# Side-chain requirements for a minibinder against a SpoIIAA-like protein

The site on this SpoIIAA-like protein from Flavobacteriaceae sets a helical face, with exposed hydrophobic side chains, beside loops rich in polar and acidic groups. A binder must cover the first while accommodating the second. All structures and outcomes here were computed, and none was tested experimentally.

Target sequence: MQFENSSLSKKYTYSLKKFGFGKLFFLEKIIVAEMNYGIHFDWDKTEIITNSILQHYGKNCKVGYISNRINSYSFEPDIWSKFFEKYNFVVASASVYYSKMTLMNATIEKQFSKRKIKITSSLEDAFDWILSLKELS

Starting binder, 68 residues: MLEELEEIVENRLFNSPEEALEVQKALLEIVKNNPDPDSEEYKLVTKLLEKLTKIALEFEREEKEKKQ

The two are predicted to dock like this:
């Protein structure tokens, strides 16, 4: 389910940031990311969104990140590994899948992460899990 | 075994999303057992997994073209 069509978008205040390759929803302590169909998500795109995140929250932020995989796209498998060598502001992440293909992609994403990634089929479950974590309090 | 998986991915020697998932699982097991990112094996598996994400898009496009 797209975040904008969910009950969560009515419950929580957010800012929308659009890019040529996708969009991010900036909540108080959670980021929901929705990439466009068919893009190739790489390190250059990671740096673009990271700059926007730090500009929005400040360089000392701690946030949860939700990859809402409503669209299929290709990606560099080792992005999270590279990310955690350089940045530490994402304290928890979840990946939401909607098909066998997006589950496969979430599984690749999880394998290359140094931190726990929750894989789930429900955007609400992803929110509930991230909001339960003490690292965000 | 990695040479066989490389040939399968590079030449797209599978014709279904289910076969692609089996190759993905085999590649993920290799990187799980050899987590050194500087190794040739890890680098090759990473490259093949990236290509698999592109192949998945090709399967979806082909499915849509059949329905035109």
């Amino acid at each position: 389910m797209q975040f904008e069509n969910s009950s969560l978008s009515k419950k929580y205040t957010y800012s929308l940031k659009k890019f040529g390759f996708g969009k991010l929803f900036f909540l108080e302590k959670i980021i929901v990311a929705e990439m466009n169909y068919g893009i190739h998500f790489d390190w250059d795109k990671t740096e673009i969104i990271t700059n926007s995140i730090l500009q929005h929250y400040g360089k000392n932020c701690k946030v949860g990140y939700i990859s809402n995989r409503i669209n299929s796209y290709s990606f560099e498998p080792d992005i999270w590994s590279k990310f955690f060598e350089k940045y530490n502001f994402v304290v928890a992440s979840a990946s939401v899948y909607y098909s066998k293909m997006t589950l496969m992609n979430a599984t690749i994403e999880k394998q290359f992460s140094k931190r726990k990634i929750k894989i789930t089929s429900s955007l609400e479950d992803a929110f509930d899990w991230i909001l339960s974590l003490k690292e965000l309090s | 075994m990695l040479e066989e998986l490389e040939e399968i991915v590079e030449n797209r020697l599978f014709n279904s999303p289910e076969e692609a998932l089996e190759v993905q699982k085999a590649l993920l097991e290799i990187v799980k057992n050899n987590p050194d990112p500087d190794s040739e094996e890890y680098k090759l598996v990473t490259k093949l997994l990236e290509k698999l994400t592109k192949i998945a898009l090709e399967f979806e496009r082909e499915e849509k073209e059949k329905k035109q």

Initially, binder helix 2 lay along target Met104, Ile108 and Gln111, while helix 3 reached both that helix and the loops around Tyr37 and Ser74. Each design was made from the running best and compared with it. Below, edited residues are the binder's and their contact partners are the target's.

## Design 1

With Leu49 to Lys and Leu57 to Ile, predicted affinity declined sharply. The binder could no longer be placed reliably. Leu49 had covered Ile108 and Phe112, and Leu57 had rested against Tyr37, Gly38 and Ser72 through Ser74. Putting a charge on the hydrophobic patch was a plausible cause, although the edits were not separated.

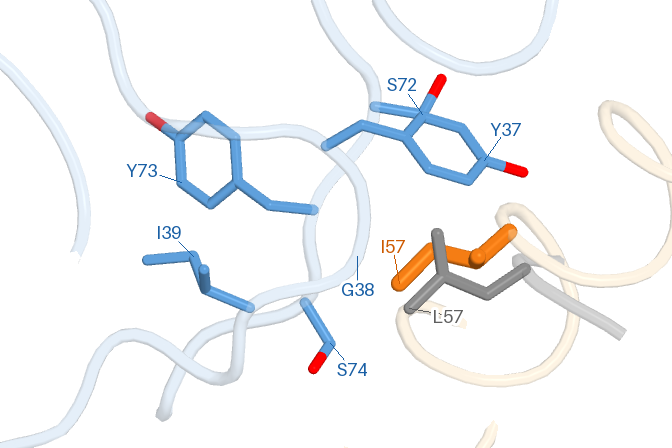
Leu57 to Ile near target Tyr37, Gly38 and Ser72 through Ser74, with the old side chain gray, the new one orange and target residues blue. Here and below, any dashes link polar atoms that lie close in one sampled model; the discussion ignores those that don't recur across predictions.

## Design 2

For Leu21 to Arg, Leu28 to Val and Glu50 to Arg, modelled binding deteriorated. Arg50 replaced a like-charge approach to Glu76 with a salt bridge but gave up the hydrogen bond to His40. The shorter Val28 kept Gln111 and lost Ile108, while Arg21 kept Met104 and reached Lys100, another positive charge. These costs may have outweighed the salt bridge.

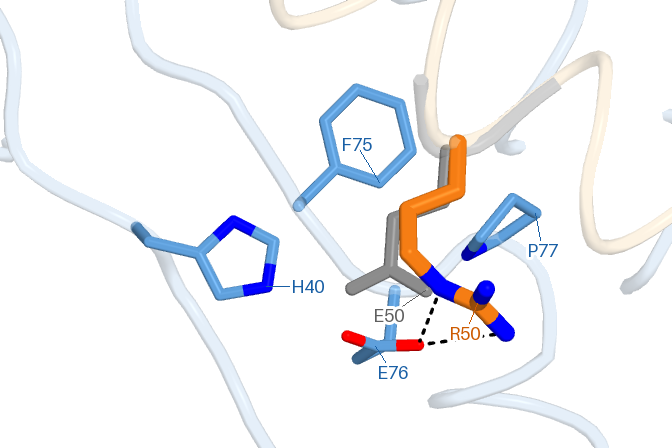
Glu50 to Arg near target His40, Glu76 and Pro77.

## Design 3

Once Glu18 to Asp, Glu60 to Asp and Lys64 to Arg were made, the binder was expected to grip more tightly. Asp18 formed a salt bridge with Lys100, where glutamate had no steady partner. Asp60 retained the hydrogen bond to Ser72 and added contact with Met101. Arg64 lay against Tyr37, which lysine had only grazed. Any of these could have contributed, and all three edits were carried forward.

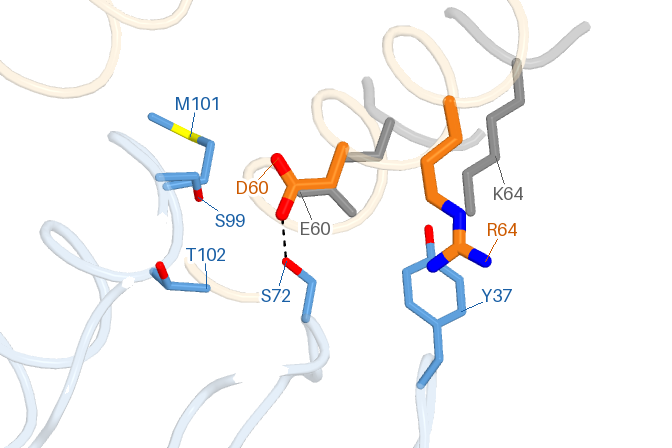
Glu60 to Asp and Lys64 to Arg near target Tyr37, Ser72 and Met101.

## Design 4

Modelling Gln24 to Ile suggested better binding. Both residues contacted Met104 and Ile108, and the edit sacrificed a hydrogen bond to the Met104 backbone. A nonpolar side chain apparently suited these hydrophobic neighbours better than an amide did. Binder Ala20 also settled against Met104, and Pro17 against Lys100. Ile24 was carried forward.

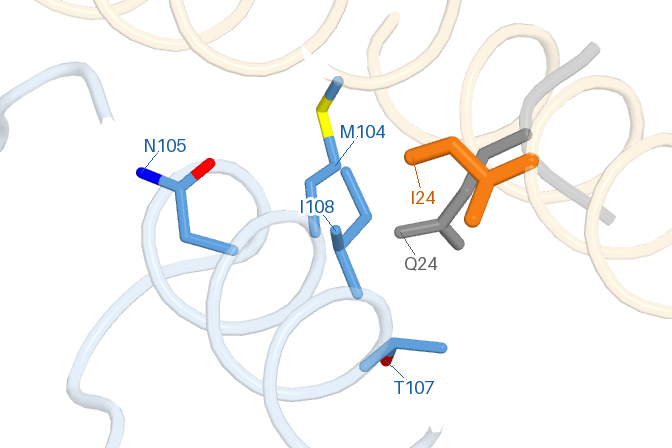
Gln24 to Ile near target Met104 and Ile108.

## Design 5

Leu21 to Tyr appeared neutral for predicted binding. The ring preserved contact with Leu103 and Met104 and added a hydrogen bond to Thr107. Lost contacts nearby, including binder Ala20 with Met104, may have offset that gain. Leu21 was retained.

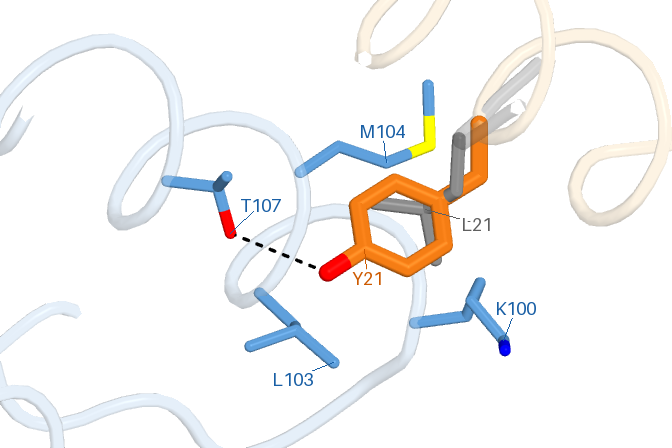
Leu21 to Tyr near target Leu103, Met104 and Thr107.

## Design 6

With Leu52 to Val and Ala56 to Ser, the binder's computed hold was weaker. Val52 lost leucine's marginal contact with Met104 and Ile108, and Ser56 only brushed Met101 and Met104, against which alanine had nestled. A hydroxyl may be poorly suited to the space between these methionines.

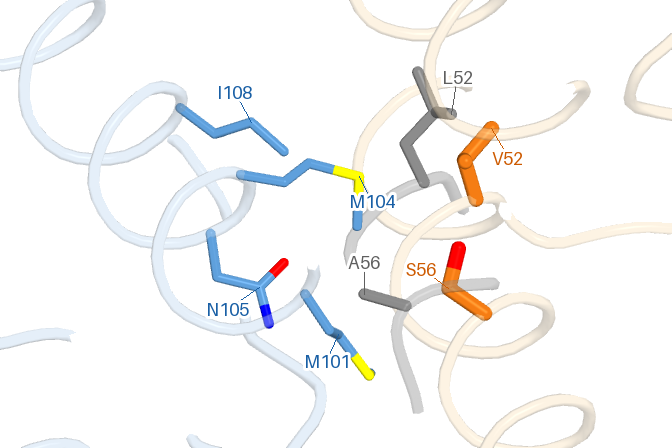
Ala56 to Ser and Leu52 to Val near target Met101, Met104 and Ile108.

## Design 7

For Asp18 to Gln, Ile24 to Val and Leu28 to Tyr, predicted affinity fell steeply. Neutral Gln18 could not maintain the Lys100 salt bridge. Val24 kept the same partners with less hydrophobic surface, and Tyr28 gained a hydrogen bond to the Gln111 backbone but left Thr107. Each change offered a possible explanation.

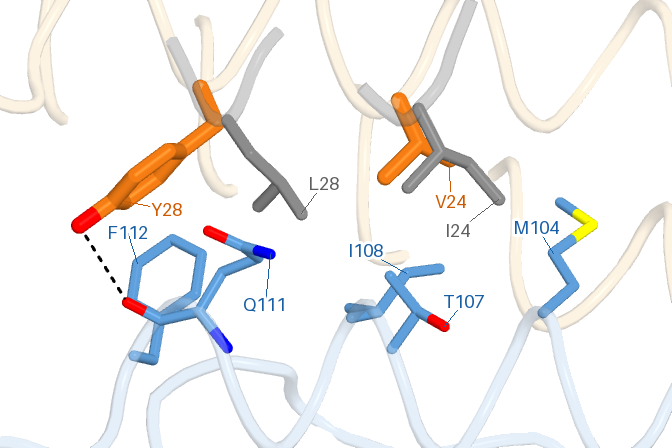
Ile24 to Val and Leu28 to Tyr near target Met104, Thr107, Ile108 and Gln111.

## Design 8

With Leu21 to Ile and Leu52 to Phe, modelled binding deteriorated greatly. Ile21 kept Met104 but shifted from Leu103 toward Lys100 and Met101, both of which binder Pro17 lost. Phe52 remained marginal to the interface despite its size. Branching near the backbone at position 21, or added bulk at 52, may have disturbed the fit.

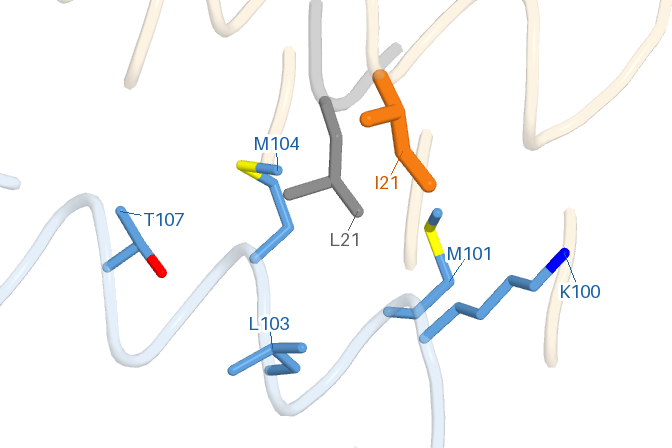
Leu21 to Ile near target Lys100, Met101, Leu103 and Met104.

## Design 9

After Leu28 to Ser, Arg61 to Val and Arg64 to Ile, the expected grip was much looser. Ser28 made a backbone hydrogen bond with Gln111 but no longer reached Thr107. Ile64 lost Tyr37, while position 61 only skimmed that ring before and after. The shorter side chains probably left both ends of the site less covered.

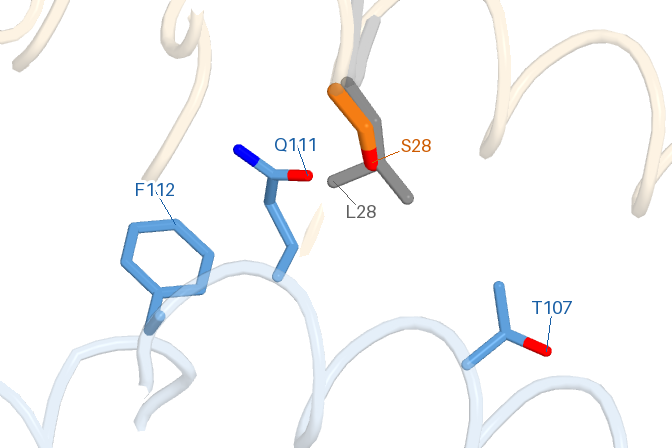
Leu28 to Ser near target Thr107 and Gln111.

## Design 10

Modelling Leu21 to Thr, Leu52 to Phe and Thr53 to Val suggested far poorer binding. Thr21 lost Leu103 and scarcely reached Met104, although Phe52 now contacted that methionine. Val53 stayed against Ser74 and Phe75 but lacked the hydroxyl to bond with the Phe75 backbone. Losing this polar anchor may have compounded the loss at position 21.

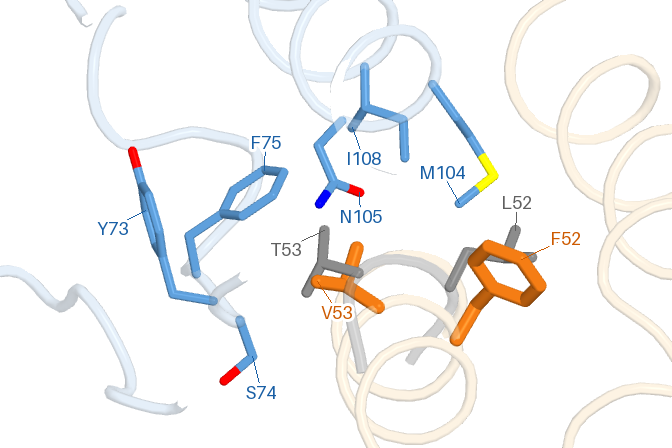
Thr53 to Val and Leu52 to Phe near target Ser74, Phe75 and Met104.

## Design 11

Leu57 to Asn with Arg64 to Met appeared to compromise predicted binding severely. Asn57 formed hydrogen bonds involving Tyr37 and Tyr73 in place of leucine's nonpolar contact with Tyr37 and Gly38. Met64 lost Tyr37, as isoleucine had. The new bonds apparently could not replace side-chain contact around this tyrosine.

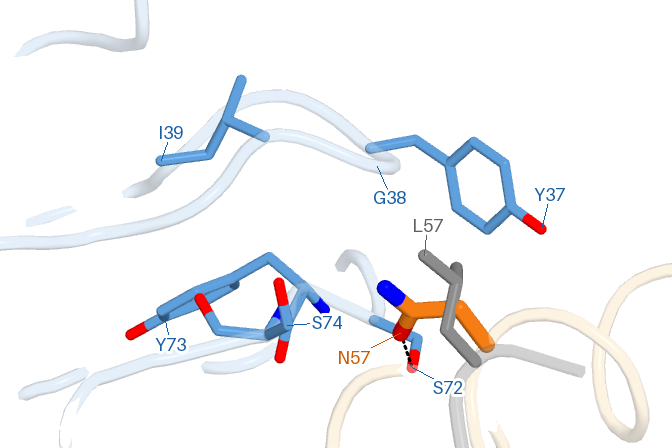
Leu57 to Asn near target Tyr37, Gly38, Ser72 and Tyr73.

## Design 12

With Leu21 to Met and Val31 to Gln, the computed hold was stronger. The flexible, unbranched Met21 kept Leu103 and Met104 and extended to Thr107. Gln31 hydrogen-bonded to Gln111, which valine had by then only grazed, and binder Thr53 gained contact with Ile108. Both edits were carried forward, their separate contributions unresolved.

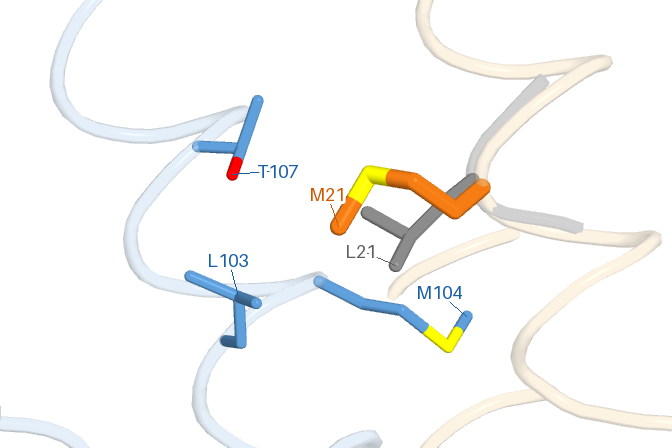
Leu21 to Met near target Leu103, Met104 and Thr107.

## Design 13

For Asp60 to Glu, predicted affinity held steady. Aspartate's hydrogen bond, now made with Tyr37, gave way to one between glutamate and Ser99, while Ser72 and Met101 remained in contact. Either acid seemed to find a partner here, hinting that the gain in design 3 owed more to its other edits. Asp60 was retained.

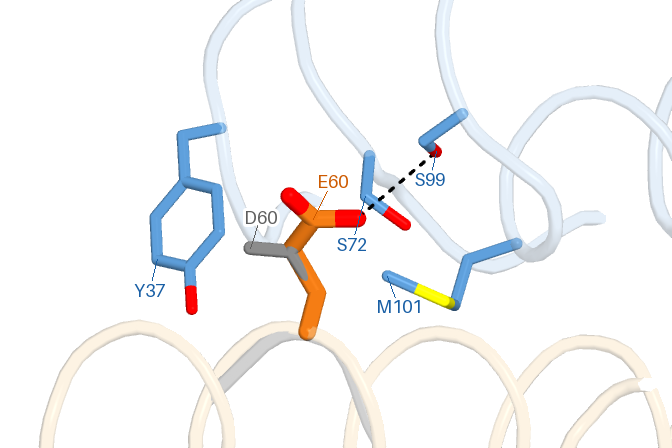
Asp60 to Glu near target Tyr37, Ser72, Ser99 and Met101.

## Design 14

With Lys32 to Phe, Thr46 to Asn and Arg61 to Leu, modelled binding deteriorated sharply. Asn46 kept Phe112 but lost Pro77 and Asp78, and binder Tyr42 lost Phe112. Leu61 gave up arginine's contact with Tyr37, while Phe32 lost lysine's faint contact with Gln111. The decline probably reflected these accumulated losses.

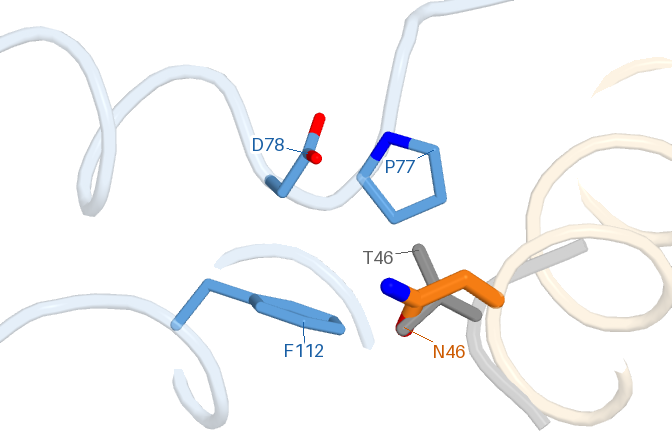
Thr46 to Asn near target Pro77, Asp78 and Phe112.

## Design 15

Once Met21 to Lys and Lys54 to Arg were made, the binder was expected to grip far more loosely. Arg54 kept Ser74 and added a hydrogen bond to His40, but Lys21 lost Leu103, Met104 and Thr107. Placing a charge at this largely nonpolar surface was the likelier cause.

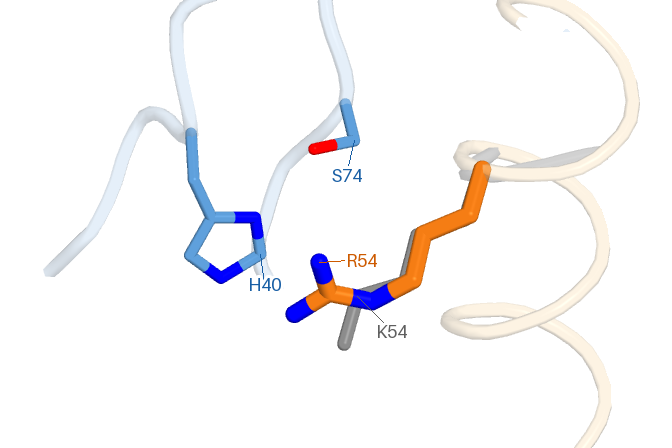
Lys54 to Arg near target His40 and Ser74.

## Design 16

Modelling Gln31 to Ile and Glu63 to Leu suggested essentially unchanged binding. Ile31 exchanged the Gln111 hydrogen bond for close contact with Gln111 and Phe112. Leu63 rested on Met101, which glutamate had only brushed, while binder Thr53 lost Ile108. Gains and losses may have balanced, and neither edit was kept.

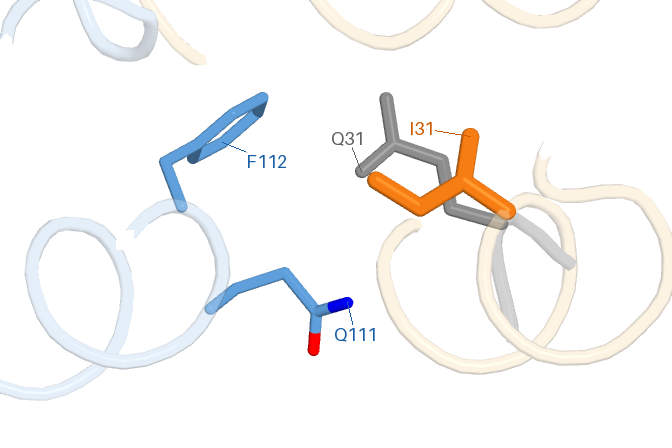
Gln31 to Ile near target Gln111 and Phe112.

## What the target wants from a binder

Design 12 was the overall best, with a confidently modelled interface and much better predicted binding than the start. It carried Asp18, Met21, Ile24, Gln31, Asp60 and Arg64.

Final binder: MLEELEEIVENRLFNSPDEAMEVIKALLEIQKNNPDPDSEEYKLVTKLLEKLTKIALEFDREEREKKQ

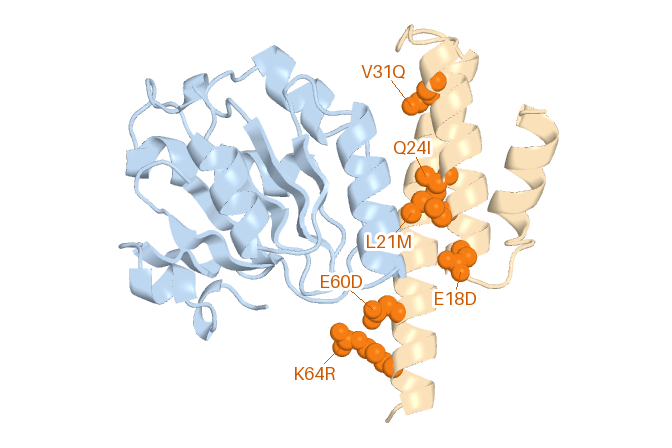
The final complex, with the target pale blue, the binder pale orange and side chains that differ from the start as orange spheres.

Along the target helix, the predictions favored nonpolar binder side chains: methionine at 21 (with leucine or tyrosine also workable), isoleucine at 24, leucine at 28 and 49, and alanine at 56. Only Ile24 produced a gain in isolation, so most preferences were inferred from combined edits. At the edges, they favored Asp18 opposite target Lys100 and tolerated glutamine or isoleucine at 31.

At the loops, the predictions favored binder Thr46 against Pro77, Glu50 bonded to His40, and Thr53 bonded to the Phe75 backbone. Around target Tyr37, they favored leucine at 57, either acid at 60 and arginine at 61 and 64.

They disfavored designs with positive charge at 21 or 49, short or β-branched residues at 21, replacements for Leu52, or lost contact with target Tyr37. An added hydrogen bond or salt bridge generally did not rescue a design that gave up nonpolar contact.